# Antibody substitutions against a peptidoglycan binding domain-containing protein

The target is a peptidoglycan binding domain-containing protein from Actinomycetes: MERVAGDTAAPAPRPSATAPATSAPSAPARVPAEEGFLREGDSGPEVAELQERLLRIPDVYRSGAPDGRYDATLSAAVARFQLWYGVRGDETGVYGDDTRFALESRTGRPEG

The starting antibody Fv, numbered sequentially along each chain, is: VH: QVQLVQSGAEVKKPGSSVKVSCKASGYTFTDYAISWVRQAPGQGLEYLGYILPLDDHTNYNDKFKGRVTITADKSTSTAYMELSSLRSEDTAVYYCARVSLDYDYDDGYVWGQGTMVTVSS VL: DVVMTQSPLSLPVTLGQPASISCRSSQSPVSKGLKNLLYWFQQRPGQSPRRLIYKISERDSGVPDRFSGSGSGTDFTLKISRVEAEDVGVYYCMQMWQLPPTFGQGTKLEIK

The predicted pose of the binder on its target:
Amino acid sequence: MERVAGDTAAPAPRPSATAPATSAPSAPARVPAEEGFLREGDSGPEVAELQERLLRIPDVYRSGAPDGRYDATLSAAVARFQLWYGVRGDETGVYGDDTRFALESRTGRPEG
Amino acid sequence: QVQLVQSGAEVKKPGSSVKVSCKASGYTFTDYAISWVRQAPGQGLEYLGYILPLDDHTNYNDKFKGRVTITADKSTSTAYMELSSLRSEDTAVYYCARVSLDYDYDDGYVWGQGTMVTVSS
Amino acid sequence: DVVMTQSPLSLPVTLGQPASISCRSSQSPVSKGLKNLLYWFQQRPGQSPRRLIYKISERDSGVPDRFSGSGSGTDFTLKISRVEAEDVGVYYCMQMWQLPPTFGQGTKLEIK
Repeated sequence: MERVAGDTAAPAPRPSATAPATSAPSAPARVPAEEGFLREGDSGPEVAELQERLLRIPDVYRSGAPDGRYDATLSAAVARFQLWYGVRGDETGVYGDDTRFALESRTGRPEG
Repeated sequence: QVQLVQSGAEVKKPGSSVKVSCKASGYTFTDYAISWVRQAPGQGLEYLGYILPLDDHTNYNDKFKGRVTITADKSTSTAYMELSSLRSEDTAVYYCARVSLDYDYDDGYVWGQGTMVTVSS
Repeated sequence: DVVMTQSPLSLPVTLGQPASISCRSSQSPVSKGLKNLLYWFQQRPGQSPRRLIYKISERDSGVPDRFSGSGSGTDFTLKISRVEAEDVGVYYCMQMWQLPPTFGQGTKLEIK
């Protein structure tokens, strides 16, 4: 039986970018989640990817669109995914490491 | 015309197993959960578990964990519930139901007709 | 598990009069995104259950407007403004905000 050439070990939690040098006051920057978590109020391409993945999960985000904005509707959809797919370890409605692992495992690789 | 049609009534002896089928039609089978609920004679409704047929994810009520197995066959749009080590108190009508998970767009909660399982020594 | 407690368990009603059924949960919902997962079912004699109300107060298609639901926190109510003969049966509340989903004990409505 062939296995995918991925590492099956638990992913190491790593703070990704620590970029305080880029936080110019003149830019309307929303600081990304430092732990890679996404939550209500966040925006950007990572949110759009989450939304695209959730739209592929049956019956959790039917009214949604991949507009890149983490609003209350998206938070509720993440909460439904966590509840019905048995995801524990993240705050309800927050796209943390456990939720990301569960969603990515069910939806495959991101569109490149 | 969403429809769930269950297999016929069964009479079983204590210690045996029963497998009830639930054939779905009128919708895309992999888009919804199928849950199982039972009702002993003269009593209320009791949740057994559910399956998400797209990837076979299941959840079971801990009361029944170890005795209940829920499966789905996507090619026939049919869910199954198997209850093992039957006891007389497992005598009940067993229902399947199609469950909508989206609060913002909930298009119903549809029940099968029920399957009577009688366990008698 | 969340325990759902209904009151009364037996409800004799004169035709044309109102009826009210209470449902109390042992725990509040853990998240705003899940707080609305409270349903009411009707089971007529010899039939499968039928959902009447979802999201605490929303009627399913085909449910007469004499049925209404309300509530918040741990206290929920189903009301029938004028009981008709076809309303005879057992009524159940059910929560779906926490696994496992749990039902109340049922309220048997009878015409006296």

All structures, and all judgments of how a substitution affects binding, are computed rather than measured.

## 1. Light-chain L99F

If the binder takes on light-chain L99F, its engagement with the target will likely be impaired. The original leucine, in CDR-L3, rests against target L83, while the variant cannot be placed reliably. A rigid ring may fit this helical surface less well than leucine. The starting design remains the current lead.

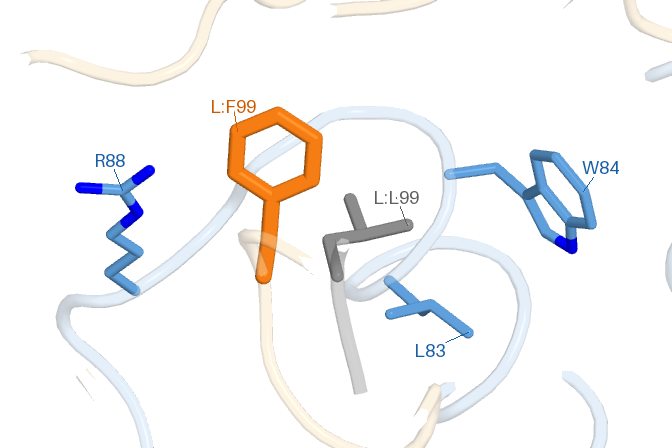
Light-chain L99F, with the old side chain gray, the new one orange, and target L83, W84 and R88 blue. The close-ups each come from a single predicted structure, whose polar contacts are dashed; the text follows the consensus of the predictions, so the two can differ.

## 2. Heavy-chain D55M

The heavy-chain D55M variant is thought to be less able to bind the target. In CDR-H2, aspartate forms a salt bridge with target R106. Neutral methionine cannot pair with that charge, a plausible cause, although the variant's own contacts are uncertain. Aspartate stays.

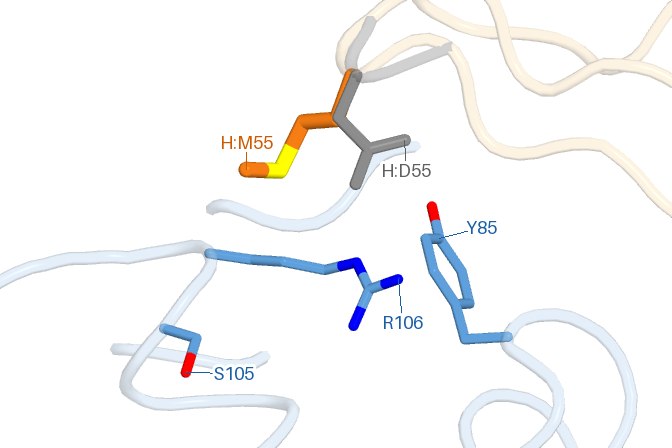
Heavy-chain D55M, overlaid on the earlier pose, with target Y85, S105 and R106.

## 3. Heavy-chain D102W

Given heavy-chain D102W, predicted binding drops. This CDR-H3 aspartate lies against target D59 and R62 and hydrogen-bonds to the backbone of each. Tryptophan removes a negative charge close to target D59, yet yields no dependable binding geometry. Its bulk may cost more than relieving the repulsion gains, and the lead is unchanged.

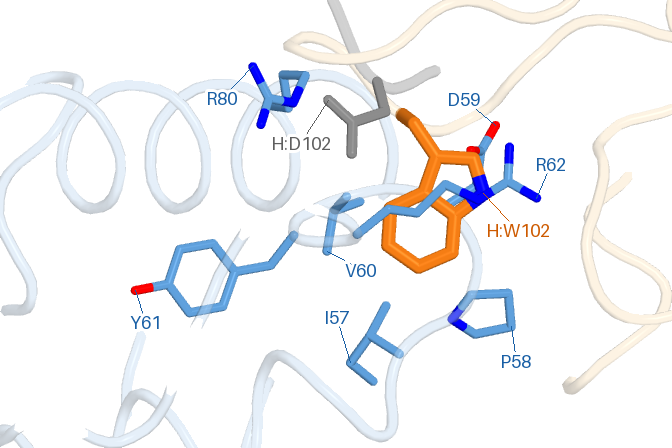
Heavy-chain D102W, overlaid on the earlier pose, with target I57 through R62 and R80.

## 4. Light-chain P101W

Carrying light-chain P101W, the antibody is expected to bind worse than the current lead. This CDR-L3 proline has no persistent target contact, and the variant's placement is unresolved, so contacts offer no explanation. Proline, which is kept, may help shape the loop.

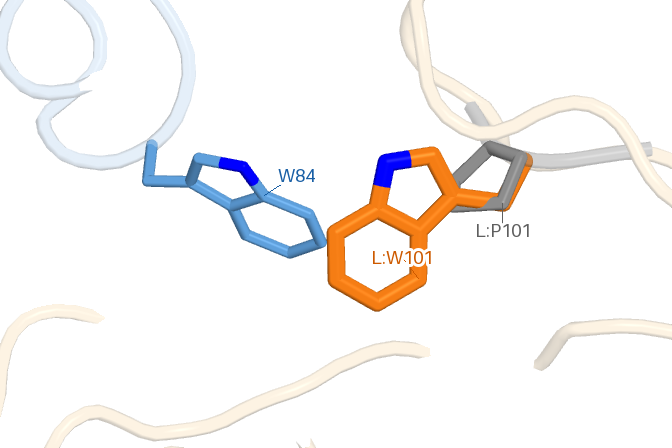
Light-chain P101W, overlaid on the earlier pose, with target W84.

## 5. Light-chain M96W

Light-chain M96W: a worse binder, by prediction. The CDR-L3 methionine sits against target W84, whereas tryptophan gives no convincing model of the complex. A flexible chain can probably adapt to the target's indole better than a second large ring can. Methionine remains.

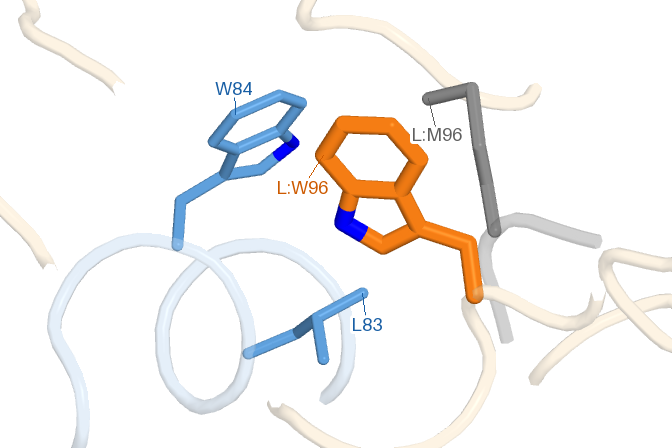
Light-chain M96W beside target L83 and W84.

## 6. Light-chain W97E

With light-chain W97E, engagement with the target is predicted to weaken. This CDR-L3 tryptophan only grazes target L83, and the glutamate variant has no reliable pose. So light a contact explains little, though the ring may support neighboring loops. The starting design still leads.

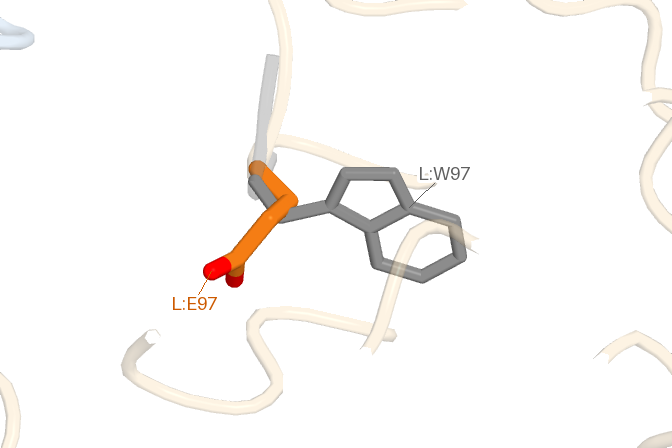
Light-chain W97E, overlaid on the earlier pose, with no target residue near enough to draw.

## 7. Light-chain G33Y

Light-chain G33Y is thought to leave the antibody far better able to bind. Glycine, in CDR-L1, merely brushes target A76. Tyrosine covers target S75, A76 and A79 on a helix and T92 and G93 in a loop, and hydrogen-bonds to target E40. Filling this space plausibly drives the gain.

The binder also shifts. Heavy-chain D55 gains packing and a hydrogen bond with target Y85, the heavy-chain L101 backbone bonds to target W84, and heavy-chain Y32 loses its packing against target D59. This variant becomes the current lead.

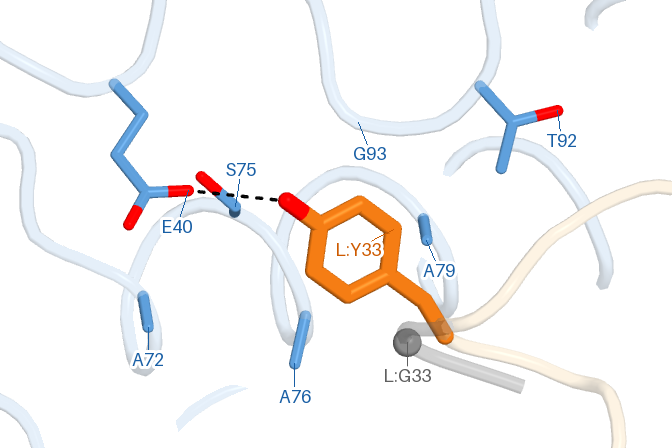
Light-chain G33Y among target E40, S75, A76, A79, T92 and G93.

## 8. Heavy-chain Y105F

Given heavy-chain Y105F, computed binding stays about level. Either ring at this CDR-H3 position lies against target R62 and S63, and the residue's backbone keeps its hydrogen bond to target R62. The hydroxyl appears dispensable, but the lead retains tyrosine.

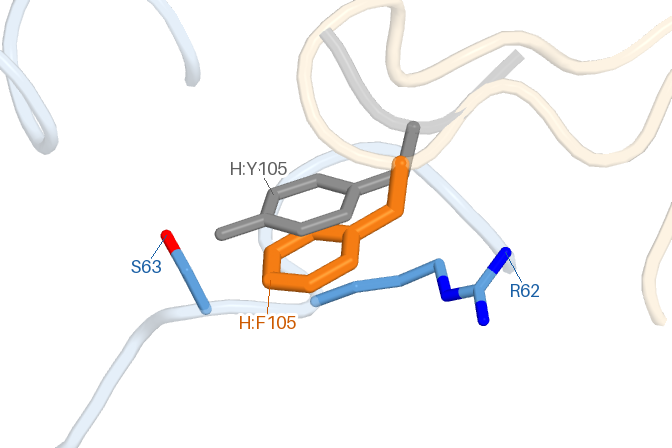
Heavy-chain Y105F beside target R62 and S63.

## 9. Light-chain Y33L

Carrying light-chain Y33L, the antibody is predicted to bind much like the current lead. Leucine still meets target S75, A79 and T92, but gives up A76, G93 and the hydrogen bond to E40. Neighboring light-chain L34 also loses its packing against target A79 and L83. The hydrogen bond therefore seems inessential when leucine occupies this patch. Tyrosine is carried forward.

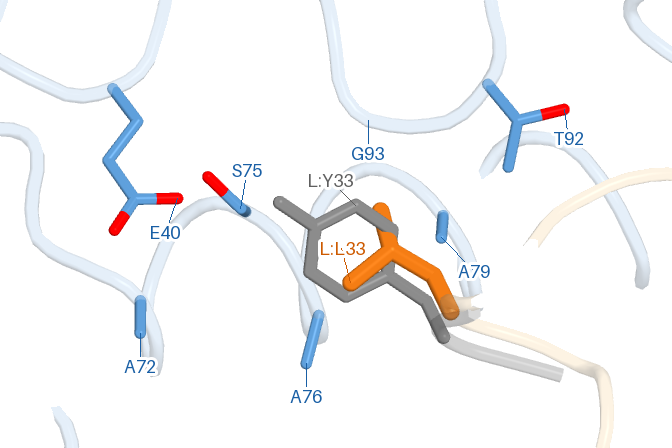
Light-chain Y33L with target E40, S75, A76, A79, T92 and G93.

## 10. Heavy-chain L54Y

Heavy-chain L54Y: a better predicted binder. Both the old and new CDR-H2 residues rest on target P58, so no new partner accounts for the gain. Aromatic faces often stack well on proline, which may make tyrosine the better match. The substitution joins light-chain G33Y in the current lead.

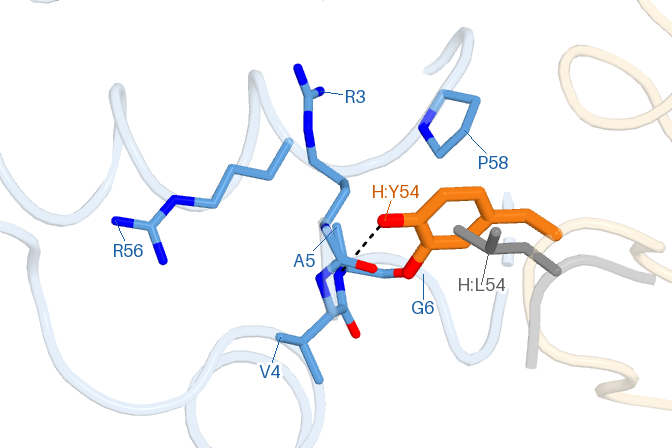
Heavy-chain L54Y near target R56, P58 and R3 through G6.

## 11. Heavy-chain L52F

If the binder takes on heavy-chain L52F, its engagement is expected to be severely impaired. Leucine, in CDR-H2, nestles against target W84 and Y85. Phenylalanine instead meets target R80 and L83, with the antibody in a different pose. The original site may be too tight for the ring, and leucine stays.

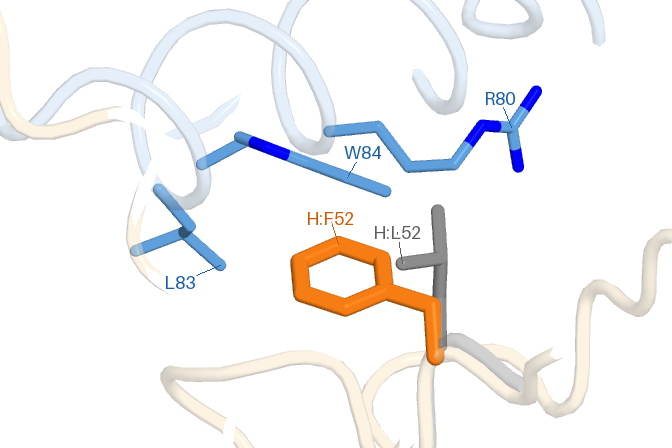
Heavy-chain L52F with target R80, L83 and W84, the old binder overlaid on the new pose.

## 12. Heavy-chain Y105F

Repeated on the updated lead, heavy-chain Y105F is thought to leave the antibody about as able to bind. Packing against target R62 and S63 persists, although this time the hydrogen bond from the residue's backbone to target R62 is lost. Ring contact again seems sufficient. The lead is unchanged.

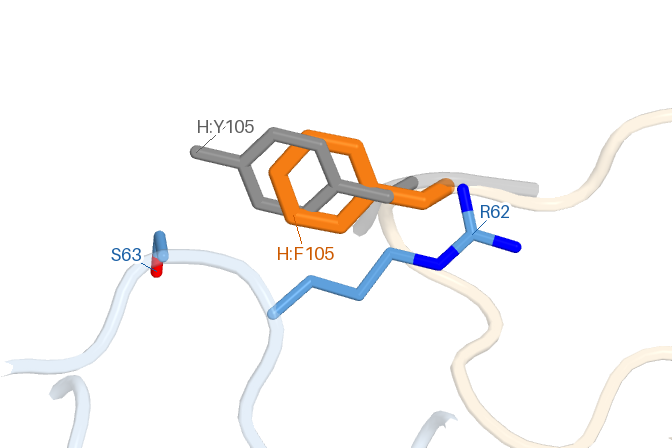
Heavy-chain Y105F with target R62 and S63.

## 13. Light-chain D60A

Given light-chain D60A, modelled binding rises. Neither residue at this CDR-L2 position makes lasting contact with the target, so the effect is presumably indirect. Heavy-chain S100 gains hydrogen bonds to target D59 and R62. Heavy-chain L101 trades packing against target D59 and V60 for R80, and loses its backbone bond to target W84. The contacts do not show how removing the charge causes this rearrangement. The variant becomes the current lead.

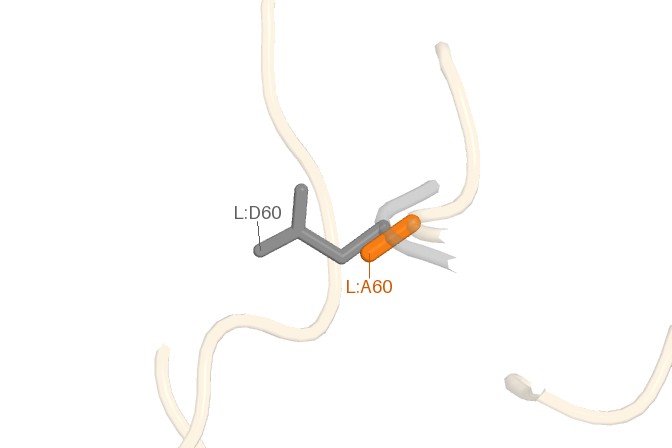
Light-chain D60A, with no target residue near enough to draw.

## 14. Heavy-chain S100K

Carrying heavy-chain S100K, the antibody is predicted to bind far worse than the current lead. The CDR-H3 serine hydrogen-bonds to target D59 and R62, whereas lysine only skims target L83 and W84 in a shifted pose. Target R62 also loses its packing with heavy-chain D102 and Y105 and its salt bridge with heavy-chain D107. A long, positive side chain probably crowds and repels that arginine. Serine is kept.

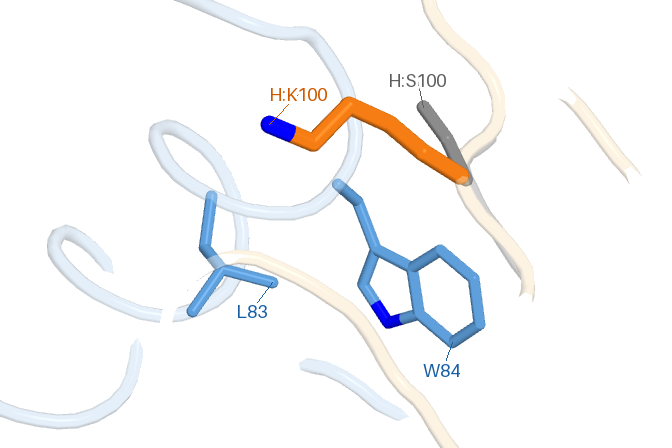
Heavy-chain S100K with target L83 and W84, the old binder overlaid on the new pose.

## 15. Light-chain Y33F

Light-chain Y33F: a much worse binder, as computed. Tyrosine bonds to target E40 and lies along target S75, A76, A79 and G93. With phenylalanine, the pose shifts and the ring meets target R106, T107 and G108. The lost hydrogen bond is an incomplete explanation, since leucine is tolerated on an earlier lead. Perhaps a rigid ring needs a polar anchor here, or the intervening substitutions alter the fit. Tyrosine remains.

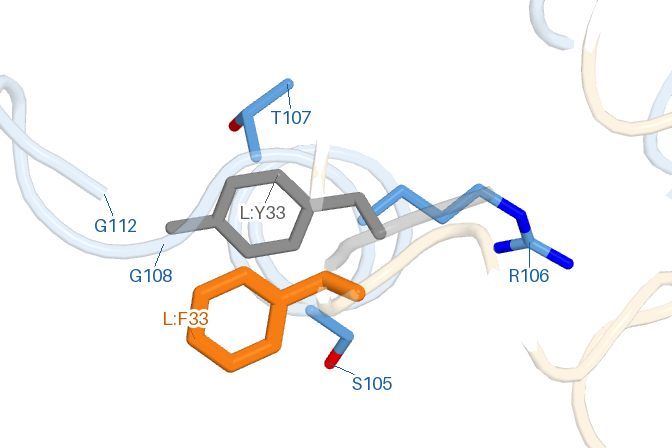
Light-chain Y33F with target R106, T107 and G108, the old binder overlaid on the new pose.

## What the target wants from a binder

The best design combines light-chain G33Y + heavy-chain L54Y + light-chain D60A and is predicted to bind far better than the start, with a confidently modelled interface.

Its sequence is: VH: QVQLVQSGAEVKKPGSSVKVSCKASGYTFTDYAISWVRQAPGQGLEYLGYILPYDDHTNYNDKFKGRVTITADKSTSTAYMELSSLRSEDTAVYYCARVSLDYDYDDGYVWGQGTMVTVSS VL: DVVMTQSPLSLPVTLGQPASISCRSSQSPVSKYLKNLLYWFQQRPGQSPRRLIYKISERASGVPDRFSGSGSGTDFTLKISRVEAEDVGVYYCMQMWQLPPTFGQGTKLEIK

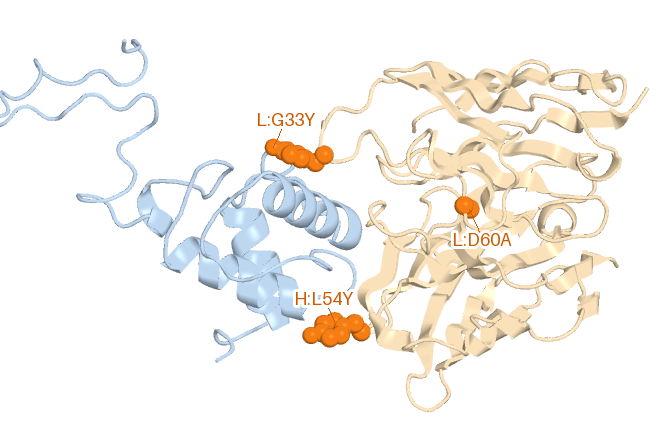
The final complex, with the target pale blue, the binder pale orange and the side chains that differ from the start as orange spheres.

Around target L83, W84 and Y85, the predictions favor moderately sized nonpolar side chains: leucine at heavy-chain 52 and light-chain 99, and methionine at light-chain 96. Heavy-chain Y50, H57 and L101 also engage this patch, though they are not varied. Tyrosine is favored at heavy-chain 54, where the final model has it against target P58 and bonded to the target R56 backbone. It also suits light-chain 33, beside target S75 and A79, where leucine is a possible alternative.

The target's arginines favor polar and acidic partners. Heavy-chain D55 pairs with target R106 and heavy-chain D102 with target R80. Heavy-chain S100 and D107 hold target R62, alongside either tyrosine or phenylalanine at heavy-chain 105. Among residues with little or no target contact, light-chain A60, W97 and P101 are preferred to the alternatives tried.

The predictions disfavor replacing the aliphatic contacts around target W84 with rings, exchanging heavy-chain D55 or D102 for bulkier nonpolar residues, placing lysine at heavy-chain 100, and using glycine or phenylalanine at light-chain 33.